# Reading a CopZ Binder, One Variant at a Time

The target is the copper chaperone CopZ, a small bacterial protein that carries copper inside the cell. The sequence used here may be one domain of a longer protein. The binder is an antibody Fv made of two chains, VH and VL.

Target sequence: MKTSEIKIKGMSCNHCVASIQKALSALEGVKSVDVSLENEMATVEYDEAKTEESIFKNVIDDIGFEAV

Starting design: VH: EVQLVESGPALVKPTQTLTLTCSFSGFSVTNSLTGDSWIRQPPGKALEWLALIEDIDGKDYITYSSSLKTRLTISKDTSKSQVVLTMTNMDPVDTATYYCARLERLILGGGTLLSLWGRGTLVTVSS VL: QPVLTQPPSASGTPGQRVTISCSGSSSNIGRRPVSWYQQVPGTAPKLLIYGKNKRASGVPDRFSGSKSATSASLAISGLQSEDEADYYCAAGDSRLPHEVVFGGGTKLTVL

Predicted complex (target, then binder):
Amino acid sequence: MKTSEIKIKGMSCNHCVASIQKALSALEGVKSVDVSLENEMATVEYDEAKTEESIFKNVIDDIGFEAV
Amino acid sequence: EVQLVESGPALVKPTQTLTLTCSFSGFSVTNSLTGDSWIRQPPGKALEWLALIEDIDGKDYITYSSSLKTRLTISKDTSKSQVVLTMTNMDPVDTATYYCARLERLILGGGTLLSLWGRGTLVTVSS
Amino acid sequence: QPVLTQPPSASGTPGQRVTISCSGSSSNIGRRPVSWYQQVPGTAPKLLIYGKNKRASGVPDRFSGSKSATSASLAISGLQSEDEADYYCAAGDSRLPHEVVFGGGTKLTVL
Repeated sequence: MKTSEIKIKGMSCNHCVASIQKALSALEGVKSVDVSLENEMATVEYDEAKTEESIFKNVIDDIGFEAV
Repeated sequence: EVQLVESGPALVKPTQTLTLTCSFSGFSVTNSLTGDSWIRQPPGKALEWLALIEDIDGKDYITYSSSLKTRLTISKDTSKSQVVLTMTNMDPVDTATYYCARLERLILGGGTLLSLWGRGTLVTVSS
Repeated sequence: QPVLTQPPSASGTPGQRVTISCSGSSSNIGRRPVSWYQQVPGTAPKLLIYGKNKRASGVPDRFSGSKSATSASLAISGLQSEDEADYYCAAGDSRLPHEVVFGGGTKLTVL
């Protein structure tokens, strides 16, 4: 199990948080997701044998935000 | 494959309320964060986004264009596989082709359904 | 005026490379991915580019997007007559949460 902290540009409301939370939580190998509007960050706990941080960044970009 | 078809009146008189229905067929998208949106395009002019309705974990999130929000209502009827847009107090400047579109904010497995559009329906506002 | 600014027209000859610009601000293009749509006259728009400049399914690789600071660009290489269409950029805006903002559109003529 690894943890990634991903900075997110363009996140400005609770709807944004809900979108990102759901999108990342649906990915195979993701155990938990915490999205902080205040810190502009997603914290993802995941099985590194099944997924990786680059997949999380791509999902965030695809749903209309910008992962840093 | 999801198909979207807009339906509603082709002609509306000024001050009347427009009701447009977007009907889905072949609905097989099960990924969360799908949304349904309305966009319009006056003849010869640019696209203008109107509204979004999106289901996240059983809760509907609704957003309207800031400039039109007092005139717009979007709702969905999942039993009929429909999304409905209502726009009050129609005026000749509202003459446009109205599109519904599916905005998928989540891509799993590499496919993209971020912008599936209906063919559009022309609504003319005239006395 | 649209929040995202595009030139109203562009042109090129078959085989050339054409670029279409989209100018925005730090609250939209500076913070959010840019999407591009093609609209052939008389038809509904079609998604070309999304996310981190990915091409939508079935879009030829001669279409590409790029983004820098508060500006984005759609490039079409090897221009073909069927590329004659209107092109729209779109983005979210952190000041207008969950709204989609379209550019004013660019009419591309293939000479």

The site on the target combines helix residues (N14, H15, C16, A18, S19, K22, V59, D61, D62, I63) with loop residues (G10, S12, C13, G64, F65, E66). It therefore offers one basic side chain, several acidic ones, and greasy patches between them. Residues are numbered sequentially along each chain, so antibody positions may differ from standard schemes.

Every structure and every outcome below comes from computation, not from a laboratory measurement. Whether any of these designs really binds is unknown. The starting design has no reliably predicted position on the target. Each variant is compared with the current lead, and replaces it only when stated. Try to guess each outcome before reading the result.

## 1. VL K54N

What happens when the lysine at VL position 54, in CDR-L2, becomes the neutral, shorter asparagine?

Result: The variant is predicted to bind better than the start, and K54N is carried forward in the current lead. The contacts do not say why. The start has no dependable pose to compare with, and in the new model N54 makes no lasting contact with the target.

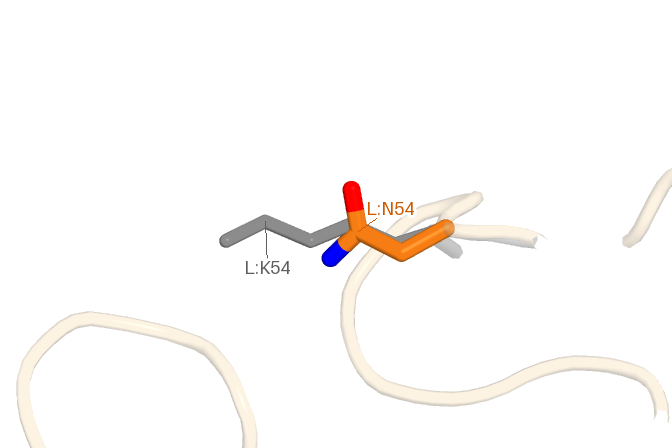
VL K54N, with the old side chain in gray and the new one in orange, the earlier binder being laid onto the new pose; target residues would be blue, but none is close enough to be drawn. Throughout, dashed lines are the polar contacts of just the one model drawn; the text follows the consensus of the predictions, so the two can differ.

## 2. VL N53D, S94H and H98E

Three VL mutations arrive together: N53D in CDR-L2, and S94H and H98E in CDR-L3. How does the trio fare?

Result: It comes out far behind in the prediction, and the current lead stays. In the lead, S94 hydrogen-bonds to the target's E66 and H98 lies against H15 and F65, while N53 touches nothing consistently. The variant has no reliable pose, so its new contacts are unknown. One likely factor is that H98E swaps an aromatic ring for a charged chain beside the greasy F65, but the three mutations cannot be separated.

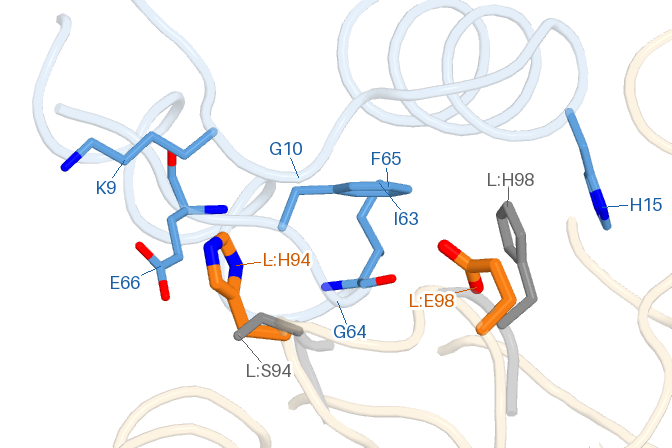
VL H98E and S94H, the variant laid onto the earlier design's pose, with target residues K9, G10, H15, I63, G64, F65 and E66.

## 3. VH L108T and T112S, VL R32Y

Two mutations fall in CDR-H3, L108T and T112S, and one in CDR-L1, R32Y. Does the model favor the combination?

Result: No, it is predicted to bind worse, and the lead is unchanged. Before the change, VL R32 rests on the target's G64 and its side chain hydrogen-bonds to the backbone of G64 and F65. VH L108 lies against L27, and VH T112 only grazes D62. No trustworthy pose shows what replaces these contacts. Losing arginine's charged, hydrogen-bonding end may contribute, though the blame cannot be assigned to one mutation.

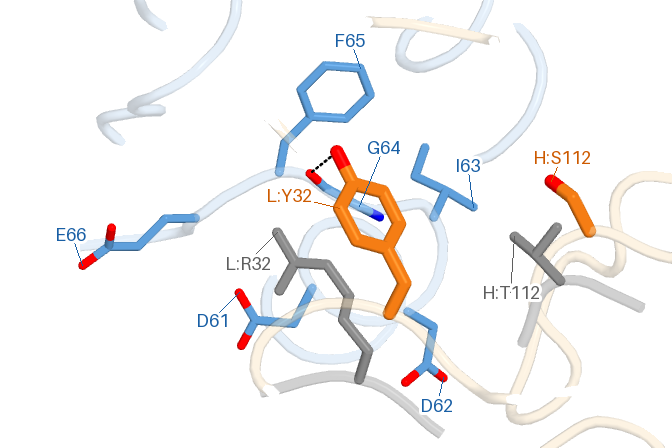
VL R32Y and VH T112S, with target residues D61, D62, I63, G64, F65 and E66.

## 4. VH L52A and I56P

Both mutations sit in CDR-H2. L52A trims a greasy side chain, and I56P puts in proline's rigid ring. What does the pair do?

Result: The variant is far less likely to bind, by the model, so the current lead remains. There, I56 nestles against the target's A18, S19 and K22, whereas L52 makes only marginal contact with H15. The variant's own placement is too uncertain to read. I56 has more contact to lose, and proline's different shape may not fill the same space, but L52A could also matter.

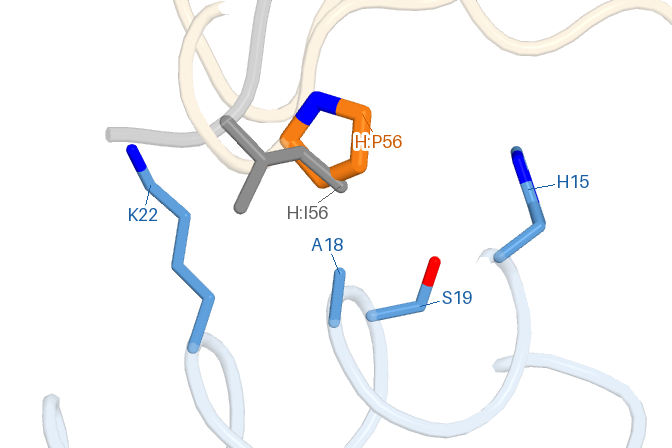
VH I56P, with target residues H15, A18, S19 and K22.

## 5. VH I56L and VL P33Y

I56L, in CDR-H2, keeps a greasy side chain of the same size but branches it differently. P33Y, in CDR-L1, brings in a larger aromatic ring. Is this gentler?

Result: Not in the prediction, where the pair falls far behind and is not carried forward. The lead's I56 sits against A18, S19 and K22 of the target, and its P33 against D62. Neither replacement can be placed with confidence. Perhaps the shape of the side chain at 56 matters as well as its greasiness, although P33Y may share the blame.

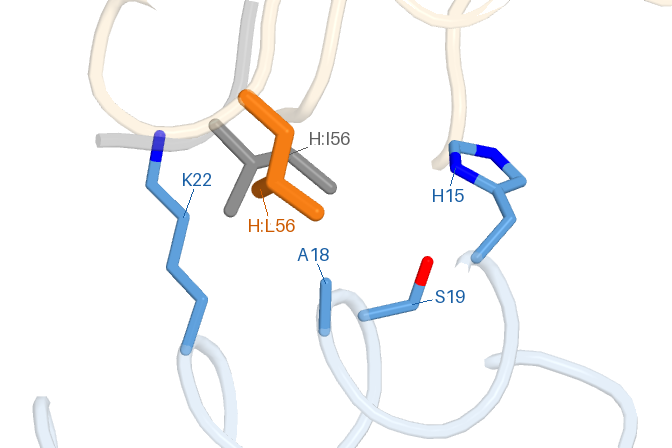
VH I56L, with target residues H15, A18, S19 and K22.

## 6. VL H98F

Here CDR-L3 changes alone: histidine 98 becomes phenylalanine, which is also aromatic but fully nonpolar. Better or worse?

Result: The variant comes out ahead in the prediction and becomes the current lead. H98 already lies against the target's H15 and F65; F98 keeps both and adds C16. Elsewhere, the VH R105 side chain gains a hydrogen bond to the backbone of I63. A greasy aromatic ring plausibly suits this patch better than a more polar one.

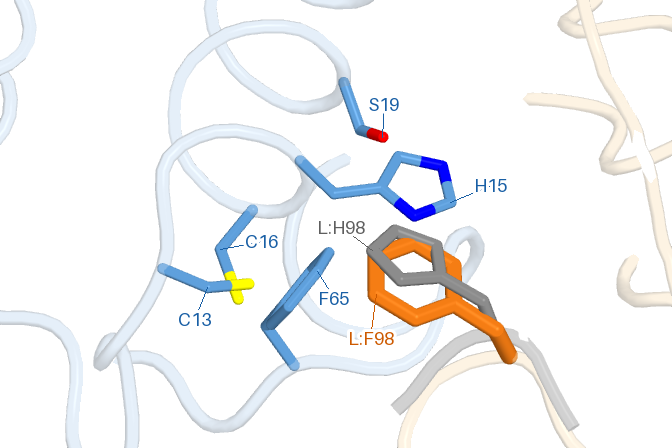
VL H98F, with target residues C13, H15, C16, S19 and F65.

## 7. VH Y61H and G109Y, VL S94H

Y61H is in CDR-H2, G109Y in CDR-H3 and S94H in CDR-L3. How does the model judge them together?

Result: It predicts far worse binding, and the lead holds. In that lead, VH Y61 lies along the target's N14, H15 and A18, the backbone of VH G109 hydrogen-bonds to D62, and VL S94 just reaches G64. The variant yields no dependable pose. Adding a bulky side chain at G109 may disturb a close backbone contact, but the other two mutations are equally open to suspicion.

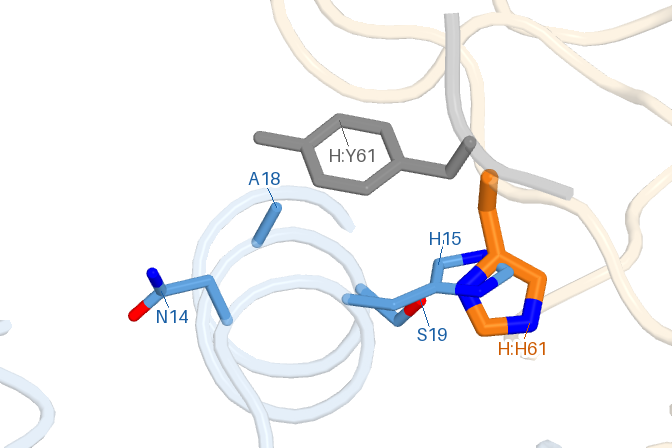
VH Y61H, the variant laid onto the earlier design's pose, with target residues N14, H15, A18 and S19.

## 8. VH I107G

One mutation in CDR-H3 takes isoleucine 107 down to glycine, which has no side chain beyond a hydrogen. What follows?

Result: The variant is predicted to bind worse and is set aside. I107 rests on the target's A23 and V59, and G107 keeps no stable contact. VH L33 also leaves S19, VH R105 loses its hydrogen bond to S19, and the L108 backbone loses one to D62. VL F98 gains contact with S19. In this setting, the lost greasy contact probably costs more than the gain returns.

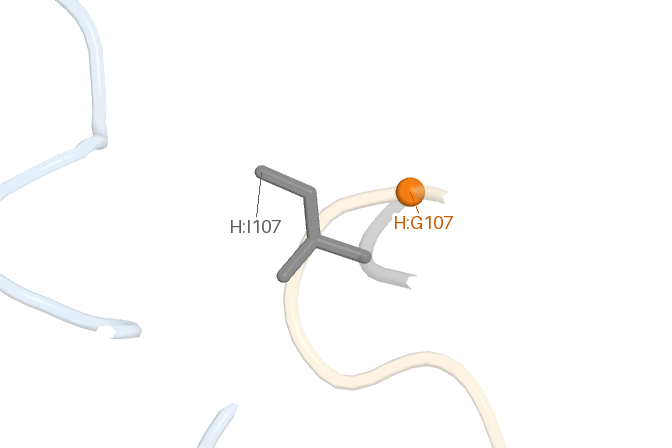
VH I107G, the earlier binder laid onto the new pose, with no target residue close enough to be drawn.

## 9. VH R105F and G109Y

Two CDR-H3 residues take on aromatic rings: arginine 105 becomes phenylalanine, and glycine 109 becomes tyrosine. Does the loop gain?

Result: By the model, this variant is less likely to bind, and the lead stays in place. R105 hydrogen-bonds to the target's S19 and, through its side chain, to the backbone of I63. The G109 backbone bonds to D62. Both new residues lack steady contacts, and the L108 backbone also loses its bond to D62. VH I56 leaves S19 while VL F98 reaches it. Phenylalanine's side chain cannot make arginine's hydrogen bonds, which may explain part of the drop; G109Y may explain some too.

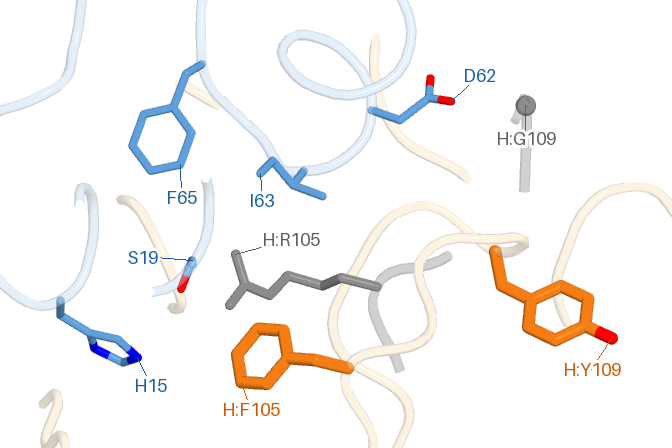
VH R105F and G109Y, with target residues H15, S19, D62, I63 and F65.

## 10. VH L106P and VL K52N

L106P places a rigid proline in CDR-H3, while K52N removes a positive charge from CDR-L2. Where does this leave the design?

Result: It comes out ahead in the prediction, and both mutations enter the current lead. The direct contacts explain little: VH L106 brushes the target's D62, P106 brushes I63 instead, and VL position 52 has no lasting contact either way. VH D57 now rests on K22, but the L108 backbone gives up its bond to D62. Neither mutation can be credited alone.

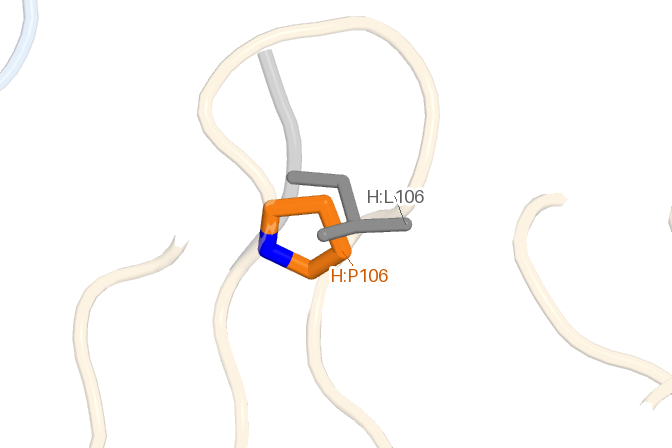
VH L106P, with no target residue close enough to be drawn.

## 11. VH I107G

The glycine mutation at CDR-H3 position 107 is tried again, now on a lead carrying P106 and VL N52. Does the new background change the answer?

Result: The variant again falls behind in the prediction, and I107 is kept. It lies against the target's A23; G107 holds nothing steadily. VH L33 leaves S19, and R105 loses its hydrogen bonds to S19 and the I63 backbone. New contacts appear: VH T63 hydrogen-bonds to H15, VL P97 meets F65, and VL F98 meets S19. The loss of greasy bulk is again a plausible cause.

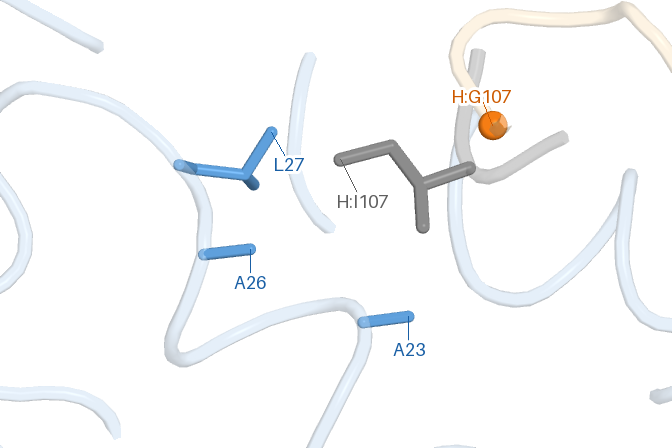
VH I107G, with target residues A23, A26 and L27.

## 12. VH S32T and VL P33K

S32T is a small change in CDR-H1 that keeps the hydroxyl group. P33K gives CDR-L1 a long, positively charged side chain. What does the pair achieve?

Result: It is predicted to bind better and becomes the current lead. VH position 32 has no steady target contact before or after. VL P33 merely skims the target's D62, whereas K33 forms a salt bridge with it. Opposite charges attract, so K33 is the likelier contributor, but the pair was not split.

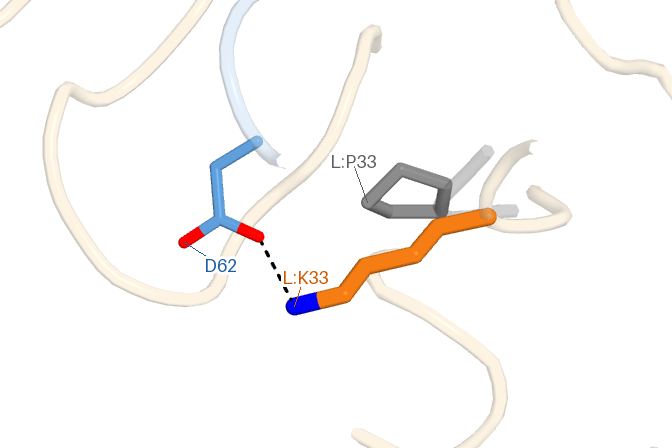
VL P33K, with target residue D62.

## 13. VH T34V, I107G and L113F

I107G returns, this time with T34V in CDR-H1 and L113F in CDR-H3. Is the company enough to matter?

Result: This variant is more likely to bind, by the model, and all three mutations are carried forward. I107's contact with the target's A23 gives way to light touches from G107 on V59, D62 and I63. The L108 and G111 backbones gain hydrogen bonds to D62. Against that, E54 moves off H15, I56 off S19, and L108 off V59. Positions 34 and 113 have no steady contact. The added backbone bonds may help, but the contacts do not show whether the partners or the changed background rescue glycine.

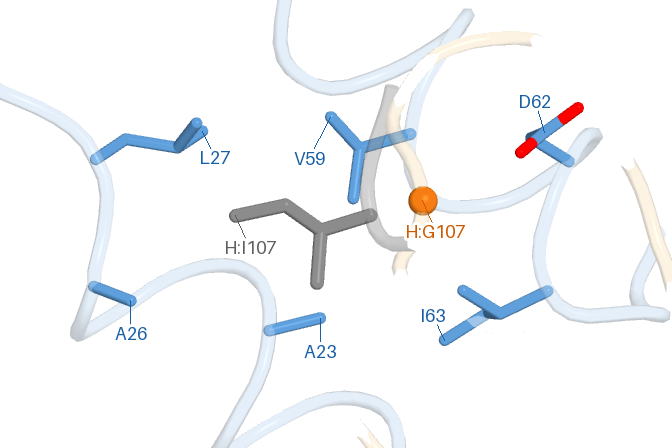
VH I107G, with target residues A23, A26, L27, V59, D62 and I63.

## 14. VH I56M and VL P97N

In CDR-H2, I56M replaces a branched greasy side chain with a longer, unbranched one. In CDR-L3, P97N makes a proline into a polar asparagine. What does the model say?

Result: The variant is predicted to bind far worse, leaving the lead as it was. I56 rests on the target's A18 and K22, and P97 lightly meets G10, S12 and F65. No reliable pose replaces them. Methionine is greasy but shaped differently, which may count against it here, with P97N as a possible accomplice.

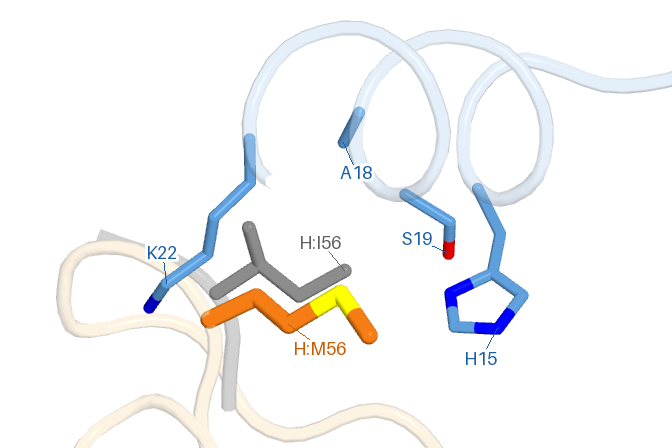
VH I56M, with target residues H15, A18, S19 and K22.

## 15. VH R105V

A single CDR-H3 mutation turns the long, charged arginine 105 into a short, greasy valine. Can greasy contact take over?

Result: The variant comes out far behind in the prediction, and arginine stays. R105's hydrogen bonds to the target's S19 and the I63 backbone vanish, while V105 lies against D62 and I63. VH D57 also loses its salt bridge with K22. There are gains: I56 reaches S19, VH T112 hydrogen-bonds to the D62 backbone, and VL K33 pairs with D61. The likeliest reason is that valine's side chain cannot form hydrogen bonds.

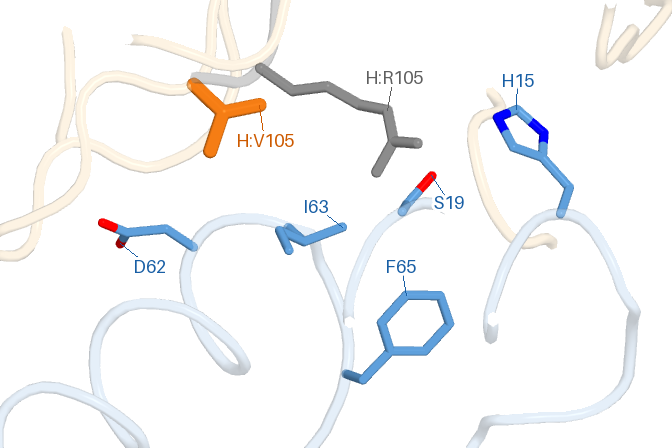
VH R105V, with target residues H15, S19, D62, I63 and F65.

## 16. VH R105S and P106T, VL R32W

R105S and P106T alter CDR-H3, and R32W brings a large aromatic ring to CDR-L1. How does this trio compare?

Result: It is far less likely to bind, by the model, and none of it is kept. In the lead, VH R105 bonds to the target's S19 and the I63 backbone, VL R32 contacts G64 and bonds to its backbone, and VH P106 only brushes I63. The variant's pose is unreliable. Two arginines disappear at once, so lost charge and reach may both hurt, but their shares are unknown.

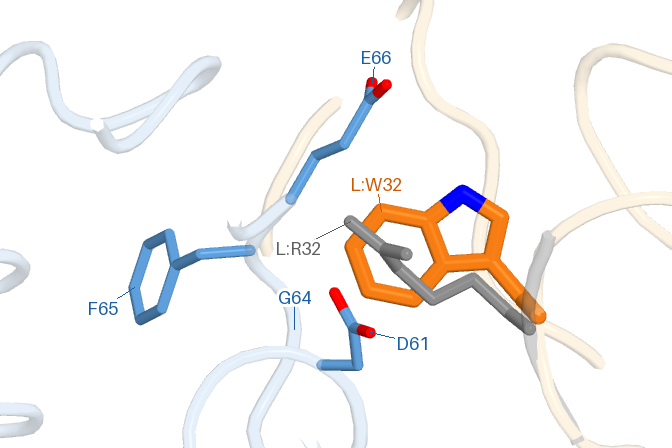
VL R32W, the variant laid onto the earlier design's pose, with target residues D61, G64, F65 and E66.

## 17. VH G111A and VL F98E

G111A adds one methyl group in CDR-H3. F98E exchanges an aromatic ring for an acidic chain in CDR-L3. What is the effect?

Result: The prediction drops far below the current lead, which remains. The G111 backbone hydrogen-bonds to the target's D62, and F98 lies against H15, C16 and F65. Neither new residue has a dependable position. Putting a charge where a greasy ring sat is a plausible cause, though G111A cannot be cleared.

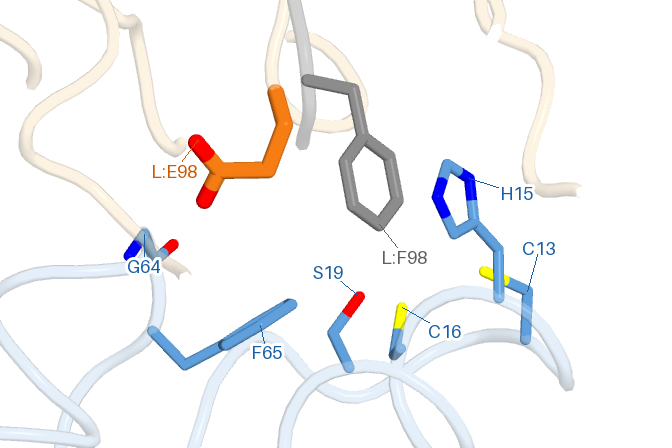
VL F98E, the variant laid onto the earlier design's pose, with target residues C13, H15, C16, S19, G64 and F65.

## 18. VH V29L, D55S and L103M

These mutations touch three VH loops: V29L in CDR-H1, D55S in CDR-H2 and L103M in CDR-H3. Does the trio shift the balance?

Result: It is predicted to bind about as well as the current lead, so it is not carried forward. None of the three positions has a steady target contact before or after, which fits the flat outcome. VH E54 does settle against the target's H15, with no visible benefit.

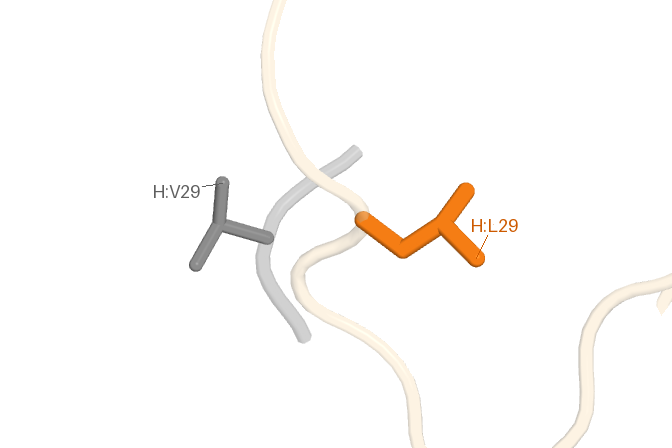
VH V29L, with no target residue close enough to be drawn.

## The best design

The overall best is the lead set by variant 13. It carries S32T, T34V, L106P, I107G and L113F in VH, and P33K, K52N, K54N and H98F in VL. It is predicted to bind far better than the start, with a confidently modelled interface.

Best design: VH: EVQLVESGPALVKPTQTLTLTCSFSGFSVTNTLVGDSWIRQPPGKALEWLALIEDIDGKDYITYSSSLKTRLTISKDTSKSQVVLTMTNMDPVDTATYYCARLERPGLGGGTFLSLWGRGTLVTVSS VL: QPVLTQPPSASGTPGQRVTISCSGSSSNIGRRKVSWYQQVPGTAPKLLIYGNNNRASGVPDRFSGSKSATSASLAISGLQSEDEADYYCAAGDSRLPFEVVFGGGTKLTVL

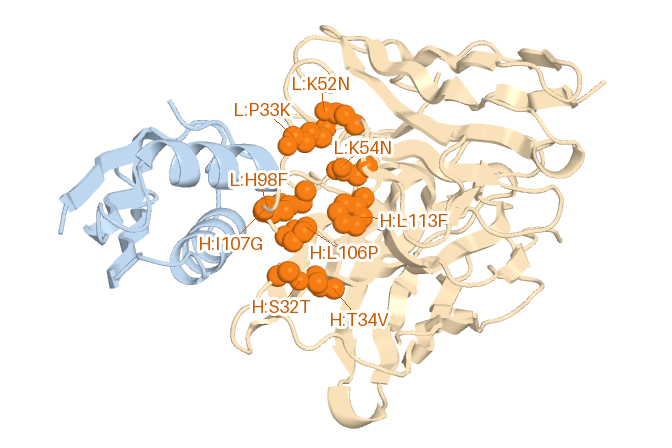
The whole final complex, with the target in pale blue, the binder in pale orange, and the side chains that differ from the start as orange spheres.

## What this target wants from a binder

The predictions favor an arginine at VH 105, bonding to the target's S19 and the I63 backbone. Valine alone fares far worse there, and phenylalanine and serine lose in company. VL 98 favors a greasy aromatic ring against H15, C16 and F65: phenylalanine beats histidine on its own, while glutamate appears only in losing groups.

VH 56 seems to want isoleucine itself, against A18 and K22. Proline, leucine and methionine all lose heavily, though always with a partner mutation. At VL 32, arginine looks preferable to tyrosine or tryptophan, with the same caution.

Charge should match the target's. VL K33 pairs with D62, VL R31 with E66, and VH D57 with K22; the last two were never mutated, so their value is inferred from contacts alone. The backbone of VH 108 to 111 also bonds to D62. Keeping glycine at 109 and 111 is prudent, since bulkier residues there appear only in losing groups.

VH 107 is a lesson in context: glycine loses twice alone, then belongs to a winning trio. Above all, the predictions advise against removing R105, placing an acid at VL 98, or assuming that any greasy residue can replace I56.